# Substitutions in a Minibinder Against a CYTH Domain-Containing Protein

The target is a CYTH domain-containing protein from Bacillota.

Target sequence: MTETEIKSMIDKDLYESILNAFTWEKVREQTNYYYTDKAGILREKRIMVRIRVVGEVAKIQVKLHKNENSPLQICEENEFETEEVPDIINAELAKEITGEDVGELYKMGCAVTIRNSLVHNGSELCLDKTTYFDKTDYEVEVEYEEKISADLLMKLTSLGVRFNEKCVGKFSRFLAEYENQE

Starting binder sequence: MTIKELFGNFSKLNIILMVIGLVQDKLPDAKKKDATGFGKEFEKAATTLDTDAEFDVEFDKARKKHGLKLTKESKDEIIAKFEKVYKEMNQ

Predicted complex (target, then binder):
Amino acid sequence: MTETEIKSMIDKDLYESILNAFTWEKVREQTNYYYTDKAGILREKRIMVRIRVVGEVAKIQVKLHKNENSPLQICEENEFETEEVPDIINAELAKEITGEDVGELYKMGCAVTIRNSLVHNGSELCLDKTTYFDKTDYEVEVEYEEKISADLLMKLTSLGVRFNEKCVGKFSRFLAEYENQE
Amino acid sequence: MTIKELFGNFSKLNIILMVIGLVQDKLPDAKKKDATGFGKEFEKAATTLDTDAEFDVEFDKARKKHGLKLTKESKDEIIAKFEKVYKEMNQ
């Protein structure tokens, strides 16, 4: 499935303003366990692998970013069922879910996101508070396939949300902090 | 507010995406494929990040490629919505 997403990092005050400005349809806690190969090949190919847990449901999510360094991202996303969050994803499964012969994937750690979301006129608005290691950050995201909701964008813009060229995804932020733990 | 003044007051991507959505909202269901094509073409122009000075050129290029006509009344309505957003931002 191909979708377009736009993202902006926001500070806590703007997060709270947005939280209070909308009537949310869903609120959920998501725990994301990130996995990588030893050689860093998935990172070079812009493939992200995670197991996302919501309540008692776990799913393997594989995301391929089709373009680089843009606040507007075009992504291919695939999901696979799983019953557990292993320390290692074996090489056979890794190749099956990514299409790459990269060996085993090891669990790097996790990030916990509180997500508020709603859908309006074909666009999904997501407001995220994410905690990983000793950091907390805040993010607003709009996802769509063909039609973008002008009403959502106008309201976000009036609240002070700015979409810019530097859009740093959750995995990229997690990875940067993971490397600082050394 | 003129189109030129939009670039002085809003980020480029915010302008481009709002314009896409507003134009898509004005098109009938029979034009749905052309509205999608316009949106994807204009998004592509925005992501390649040429200068903001050519917004009108890129907008008209994408619109014409997909056979879309935008009346003066529709342009004025779009500008009025940006003026409303600008006012709300500065409260």
């Amino acid at each position: 499935m191909t979708e377009t997403e736009i993202k902006s990092m926001i500070d806590k005050d703007l997060y709270e303003s947005i939280l209070n400005a909308f009537t949310w349809e869903k609120v959920r806690e998501q725990t994301n366990y990130y996995y990588t190969d030893k050689a860093g090949i998935l990172r070079e190919k812009r493939i992200m692998v995670r197991i996302r847990v919501v309540g008692e449901v776990a799913k393997i999510q594989v995301k391929l970013h089709k373009n680089e360094n843009s606040p507007l991202q075009i992504c291919e996303e695939n999901e696979f069922e799983t019953e557990e969050v292993p320390d290692i994803i074996n090489a056979e499964l890794a190749k099956e879910i990514t299409g790459e012969d990269v060996g085993e994937l090891y669990k790097m750690g996790c990030a916990v996101t509180i997500r508020n979301s709603l859908v309006h006129n074909g666009s999904e608005l997501c407001l995220d508070k994410t905690t990983y290691f000793d950091k907390t950050d805040y993010e607003v995201e709009v996802e769509y396939e063909e039609k973008i909701s002008a009403d959502l964008l106008m309201k976000l813009t009036s609240l002070g949300v700015r979409f810019n060229e530097k859009c740093v995804g959750k995995f990229s932020r997690f990875l940067a902090e993971y490397e600082n733990q050394e | 507010m003129t189109i030129k003044e939009l670039f002085g007051n809003f980020s480029k991507l915010n302008i481009i995406l709002m314009v896409i959505g507003l134009v898509q909202d004005k098109l009938p269901d029979a034009k749905k494929k052309d509205a999608t094509g316009f949106g994807k073409e204009f998004e592509k122009a925005a992501t390649t990040l040429d200068t903001d000075a050519e917004f009108d050129v890129e907008f008209d290029k994408a619109r014409k490629k997909h056979g879309l006509k935008l009346t003066k009344e529709s342009k004025d309505e779009i500008i009025a919505k940006f003026e409303k957003v600008y006012k709300e931002m500065n409260q």

All structures and binding outcomes described here are computed predictions, and none has been measured.

## Round 1: V85S

V85S leaves predicted binding essentially unchanged, and the starting design remains the current lead. Val85, in binder helix 5, rests against target Met154, Thr157 and Ser158, whereas the smaller serine only grazes Met154. Elsewhere, binder Asn9 gains a backbone hydrogen bond to target Arg162. The valine's packing appears to be either dispensable or offset by that bond.

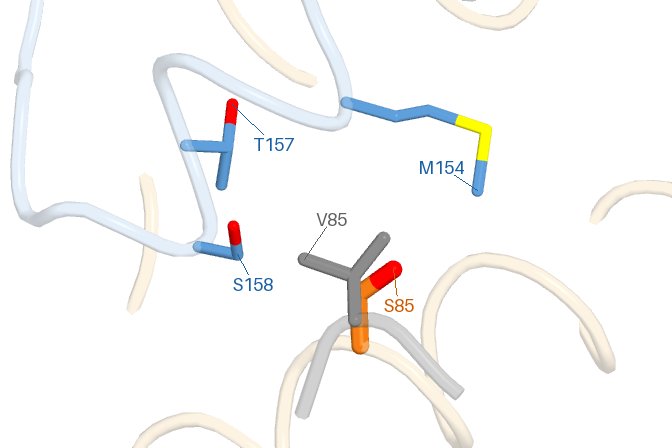
V85S beside target Met154, Thr157 and Ser158, with the old side chain in gray, the new one in orange and target residues in blue. The close-ups each come from a single predicted structure, whose polar contacts are dashed; the text goes by what most predictions agree on, which may be fewer bonds.

## Round 2: L22K

With L22K, the binder is predicted to bind far more weakly, and the substitution is dropped. Leu22, in binder helix 2, lies against target Ala150 and Met154. The lysine variant cannot be placed reliably, so its contacts are unknown. A likely explanation is that this nonpolar patch offers nothing to repay the cost of stripping water from a charged group.

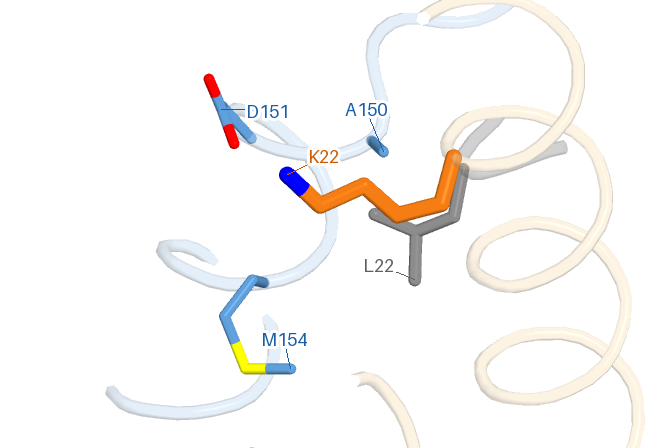
L22K with target Ala150, Asp151 and Met154.

## Round 3: G21L

The modelled interface deteriorates sharply with G21L, so the current lead stands. Gly21, in binder helix 2, lightly touches target Ile148 and Ala150, and the leucine variant has no dependable bound arrangement. Lacking a side chain, glycine probably lets the helix approach the target more closely than leucine allows.

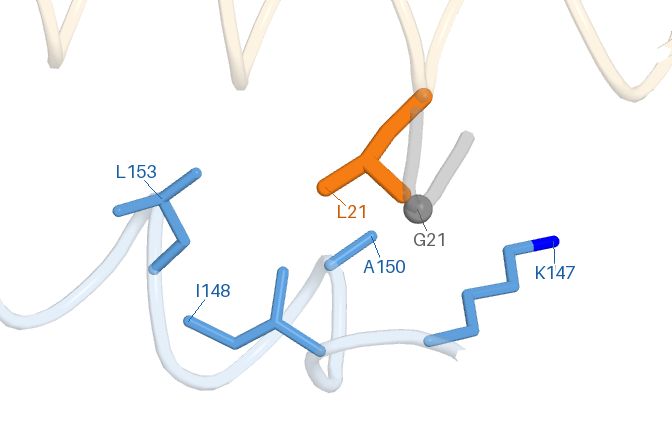
G21L among target Lys147, Ile148, Ala150 and Leu153.

## Round 4: E43Q

Predicted affinity is much higher with E43Q, which becomes the current lead. Glu43, in binder helix 3, contacts target Leu72 and Tyr144 and hydrogen-bonds to the tyrosine, yet Gln43 makes no persistent target contact. The contacts therefore do not explain the gain. Because glutamine is similar in size but neutral, one possibility is that a negative charge is costly beside these largely nonpolar residues.

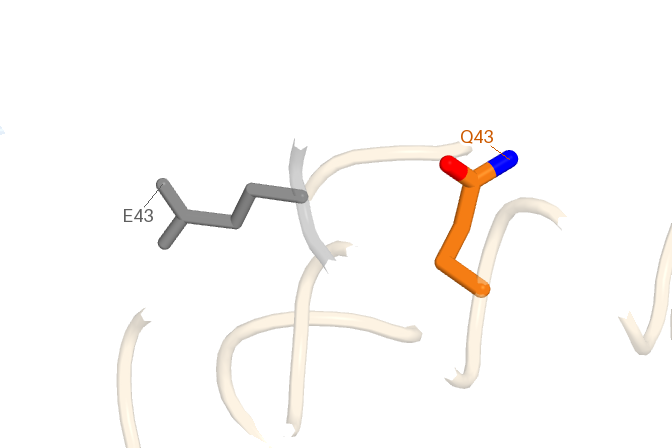
E43Q, with the old binder superposed on the new pose and no target residue near enough to be drawn.

## Round 5: L17A+M18G

L17A+M18G is predicted to stabilize the complex, and both substitutions join E43Q in the current lead. In binder helix 2, Leu17 meets target Ile6, while its alanine replacement meets Leu153. Binder Met18 covers target Leu153, Met154 and Thr157, but glycine only brushes Ala150, Leu153 and Met154.

Nearby, binder Ser11 comes against target Arg162, and binder Lys12 gains packing and a salt bridge with target Glu165. Smaller side chains may let the helix settle differently, although neither substitution can be credited alone.

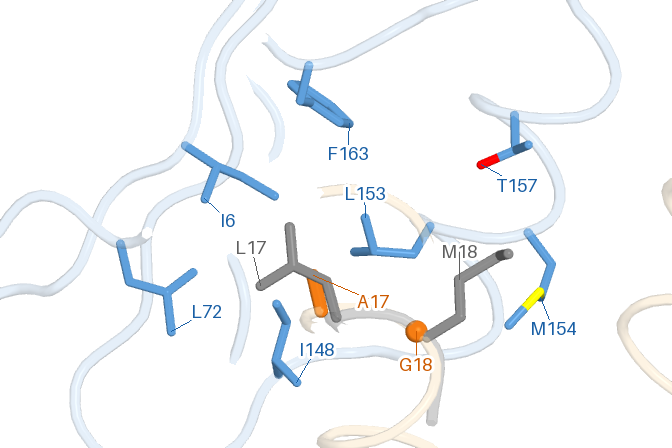
L17A+M18G with surrounding target residues, including Ile6, Leu153, Met154 and Thr157.

## Round 6: F10Q+Q24D

Predicted binding is reduced by F10Q+Q24D, and the pair is not retained. Phe10, in a binder loop, leans on target Thr157, whereas glutamine only skims Thr157 and Arg162. In binder helix 2, Gln24 hydrogen-bonds to the backbone of target Glu146 and Ile148 and lies against Lys147. The shorter aspartate keeps the Ile148 and Lys147 contacts and adds a salt bridge to the lysine, but loses the Glu146 bond.

Binder Pro28 and Ala30 gain backbone hydrogen bonds to target Lys147, while binder Lys12 loses target Glu165 and binder Asp25 loses its bond to target Asn121. The gains apparently fail to cover the losses, and either substitution could be responsible.

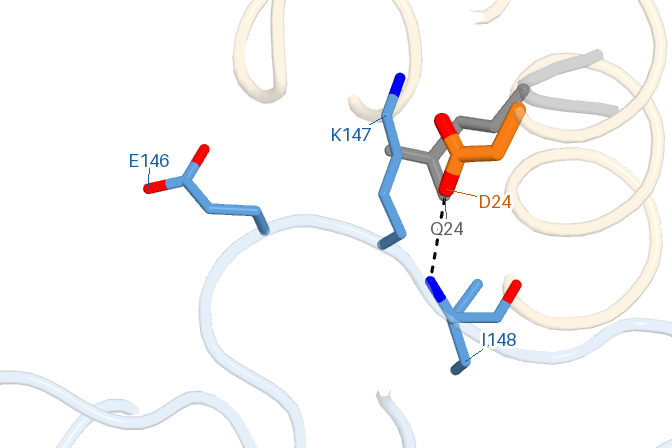
Q24D alongside target Glu146, Lys147 and Ile148.

## Round 7: G21R

G21R is predicted to destabilize the complex severely and is set aside. Where binder Gly21 sits lightly against target Ile148 and Ala150, arginine yields no trustworthy pose. Since nonpolar leucine and charged arginine fare alike, lack of space is the simplest inference.

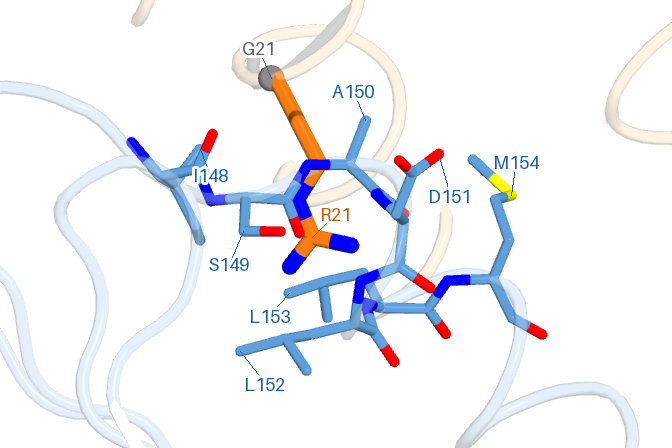
G21R superposed on the earlier design's pose, beside the target segment from Ile148 to Met154.

## Round 8: G18I+F82Y

Predicted affinity is far lower with G18I+F82Y, leaving the current lead in place. Binder Gly18 lies just within reach of target Ala150, Leu153 and Met154, and Phe82, in binder helix 5, presses on the same methionine. The variant cannot be positioned with confidence. Isoleucine, branched close to the backbone, may crowd a site that accommodates glycine or flexible methionine, but this round alone cannot separate its effect from the tyrosine's.

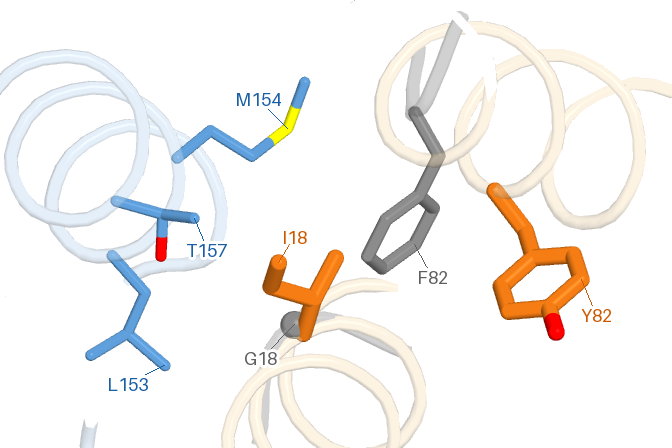
G18I+F82Y near target Leu153, Met154 and Thr157.

## Round 9: K40I

The K40I variant is predicted to bind more tightly and becomes the current lead. In the starting design, Lys40 of binder helix 3 hydrogen-bonds to target Thr4 and the Glu145 backbone, but by this round it has no lasting target contact. Isoleucine nestles against target Pro71, while binder Lys12 loses its packing with target Glu165. The benefit plausibly comes from exchanging an unengaged charge for a hydrophobic side chain suited to the proline ring.

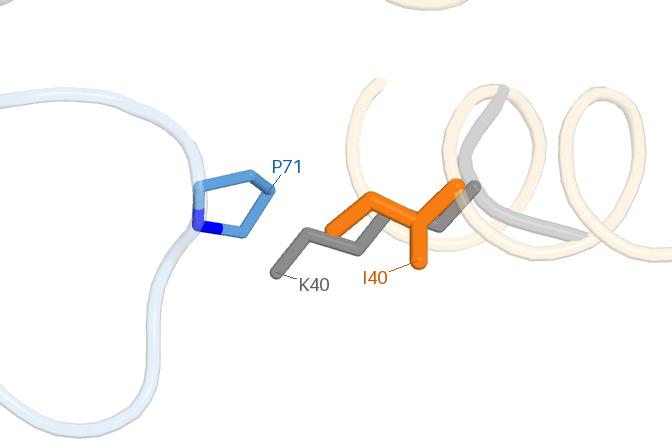
K40I next to target Pro71.

## Round 10: L13K+Q24K

L13K+Q24K greatly reduces predicted binding, and neither substitution is kept. Leu13, in binder helix 2, fits against target Pro71, Phe163, Asn164 and Glu165, while binder Gln24 bonds to the target backbone on either side of Lys147. No reliable pose emerges for the variant. Lysine could bury a charge at position 13, or disrupt hydrogen bonding and repel target Lys147 at position 24, and the two effects cannot be distinguished.

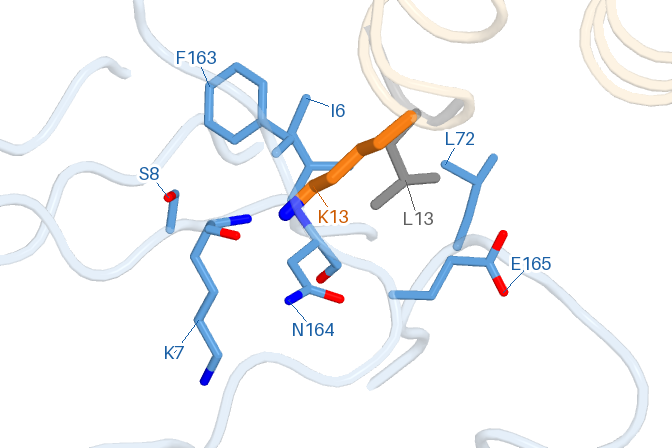
L13K superposed on the earlier design's pose, with target residues including Ile6, Leu72, Phe163, Asn164 and Glu165.

## Round 11: F82Y

On its own, F82Y makes little difference to predicted affinity and is not carried forward. Both aromatic rings at binder position 82 contact target Met154, so the added hydroxyl seems tolerated. This points to G18I as the likelier cause of the loss in round 8, although the current lead now also carries K40I.

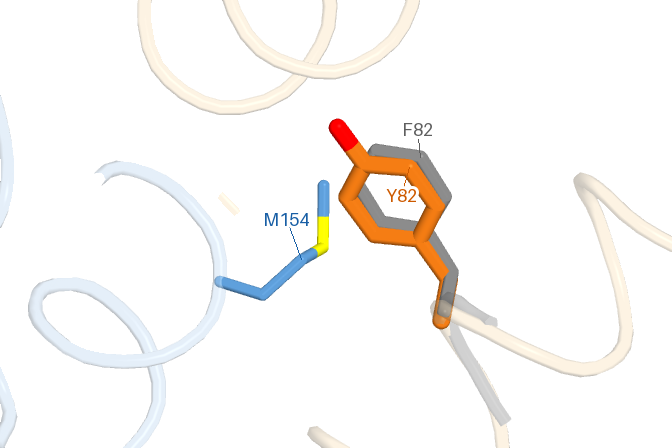
F82Y beside target Met154.

## Round 12: F10K+L13Y

With F10K+L13Y the modelled interface deteriorates greatly, and the pair is discarded. Lysine at binder position 10 gives up the phenylalanine's contact with target Thr157 and finds no stable partner. Binder Tyr13 retains the leucine's contacts with target Pro71, Phe163, Asn164 and Glu165, and binder Tyr86 now reaches target Thr157. These modest changes do not fully explain so large a decline. Losing the phenylalanine, forcing a larger and more polar ring into position 13, or both may contribute.

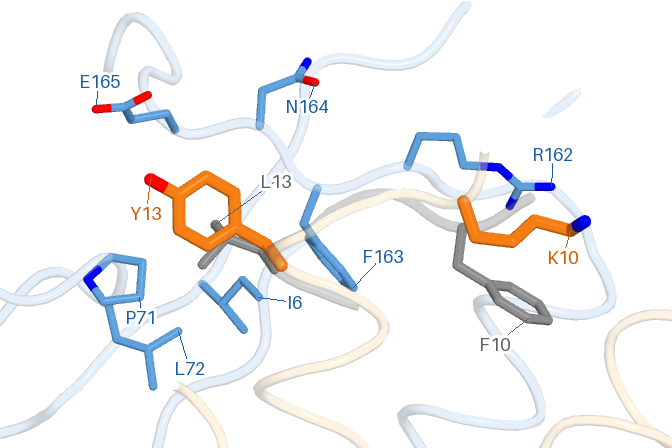
F10K+L13Y with target residues including Pro71, Arg162, Phe163, Asn164 and Glu165.

## Round 13: D25N

Predicted binding is about the same with D25N, so the current lead is retained. Asp25, in binder helix 2, forms a hydrogen bond to target Asn121 and a salt bridge with target Lys147. Asparagine loses both and only grazes target Ala150. These polar interactions may yield little net benefit, as is common where water competes for the same groups.

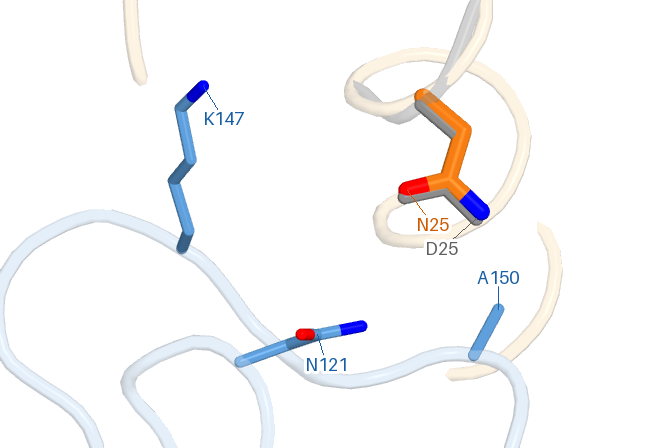
D25N with target Asn121, Lys147 and Ala150.

## Round 14: S11E

S11E is predicted neither to stabilize nor to destabilize the complex appreciably, and it is not adopted. Ser11, in the binder loop, touches target Arg162 and hydrogen-bonds to the Phe163 backbone. Glutamate stays against Arg162 and trades the hydrogen bond for a salt bridge with that arginine, while binder Asn14 gains packing against target Phe163. The exchange appears roughly even.

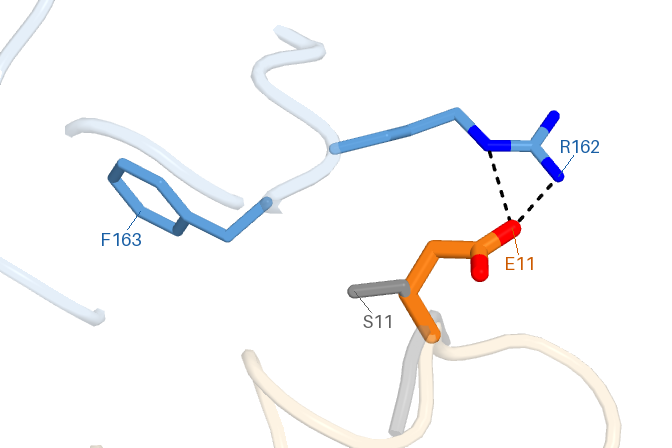
S11E near target Arg162 and Phe163.

## Round 15: L13I

L13I leaves predicted affinity comparable, and the current lead keeps its leucine. Isoleucine preserves the contacts with target Pro71, Phe163, Asn164 and Glu165 and extends to Ile6 and Leu72. Binder Lys12 also regains packing with target Glu165. The additional contacts bring no clear advantage, suggesting that either aliphatic side chain fills the site adequately.

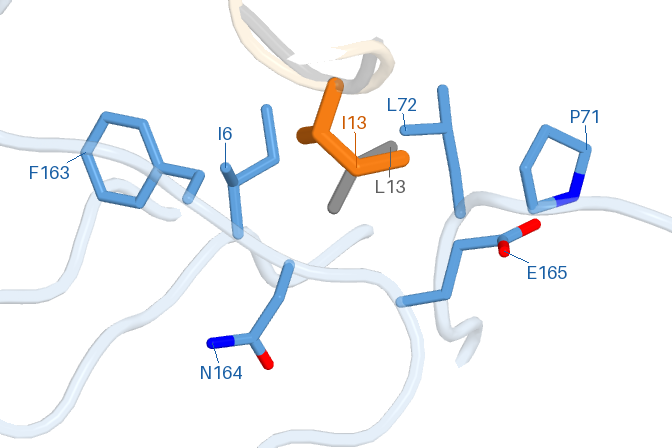
L13I among target Ile6, Pro71, Leu72, Phe163, Asn164 and Glu165.

## The final design and what the predictions favor

The best design in the series is the lead from round 9, L17A+M18G+K40I+E43Q. It is predicted to bind far more tightly than the starting design, and its interface is modelled with confidence.

Final binder sequence: MTIKELFGNFSKLNIIAGVIGLVQDKLPDAKKKDATGFGIEFQKAATTLDTDAEFDVEFDKARKKHGLKLTKESKDEIIAKFEKVYKEMNQ

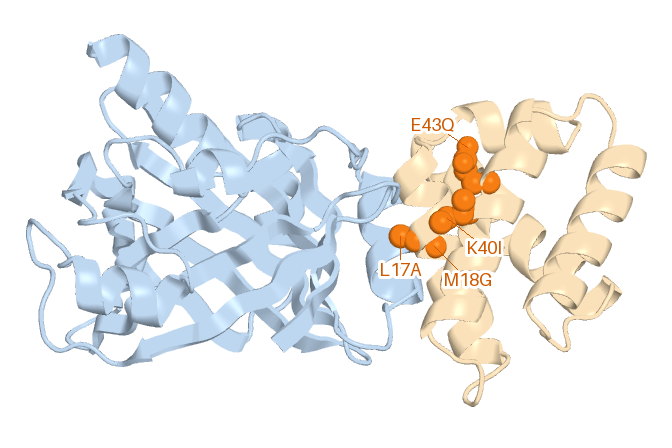
The whole final complex, with the target in pale blue, the binder in pale orange and side chains that differ from the start as orange spheres.

The predictions favor an interface built on binder helix 2, with small residues facing the target surface from Ile148 to Met154. Glycine is preferred at position 21, and Ala17 with Gly18 is favored as a pair. Aliphatic side chains flank them: leucine or isoleucine at position 13 against target Pro71 and Phe163, and leucine at position 22 against target Ala150 and Met154. Binder Asn14 and Gln24 hydrogen-bond to the target backbone, and binder Phe10 covers target Thr157, though no variant isolates their contributions.

In binder helix 3, the models prefer hydrophobic isoleucine at position 40 and neutral glutamine at position 43. Positions 11, 25, 82 and 85 tolerate the substitutions tried, and an added salt bridge does not by itself ensure higher predicted affinity. The clearest things to avoid are bulk at position 21, lysine at 22 and glutamate at 43, followed by isoleucine at 18. On the weaker evidence of paired substitutions, the predictions also favor keeping Phe10 and Gln24 and avoiding lysine or tyrosine at position 13.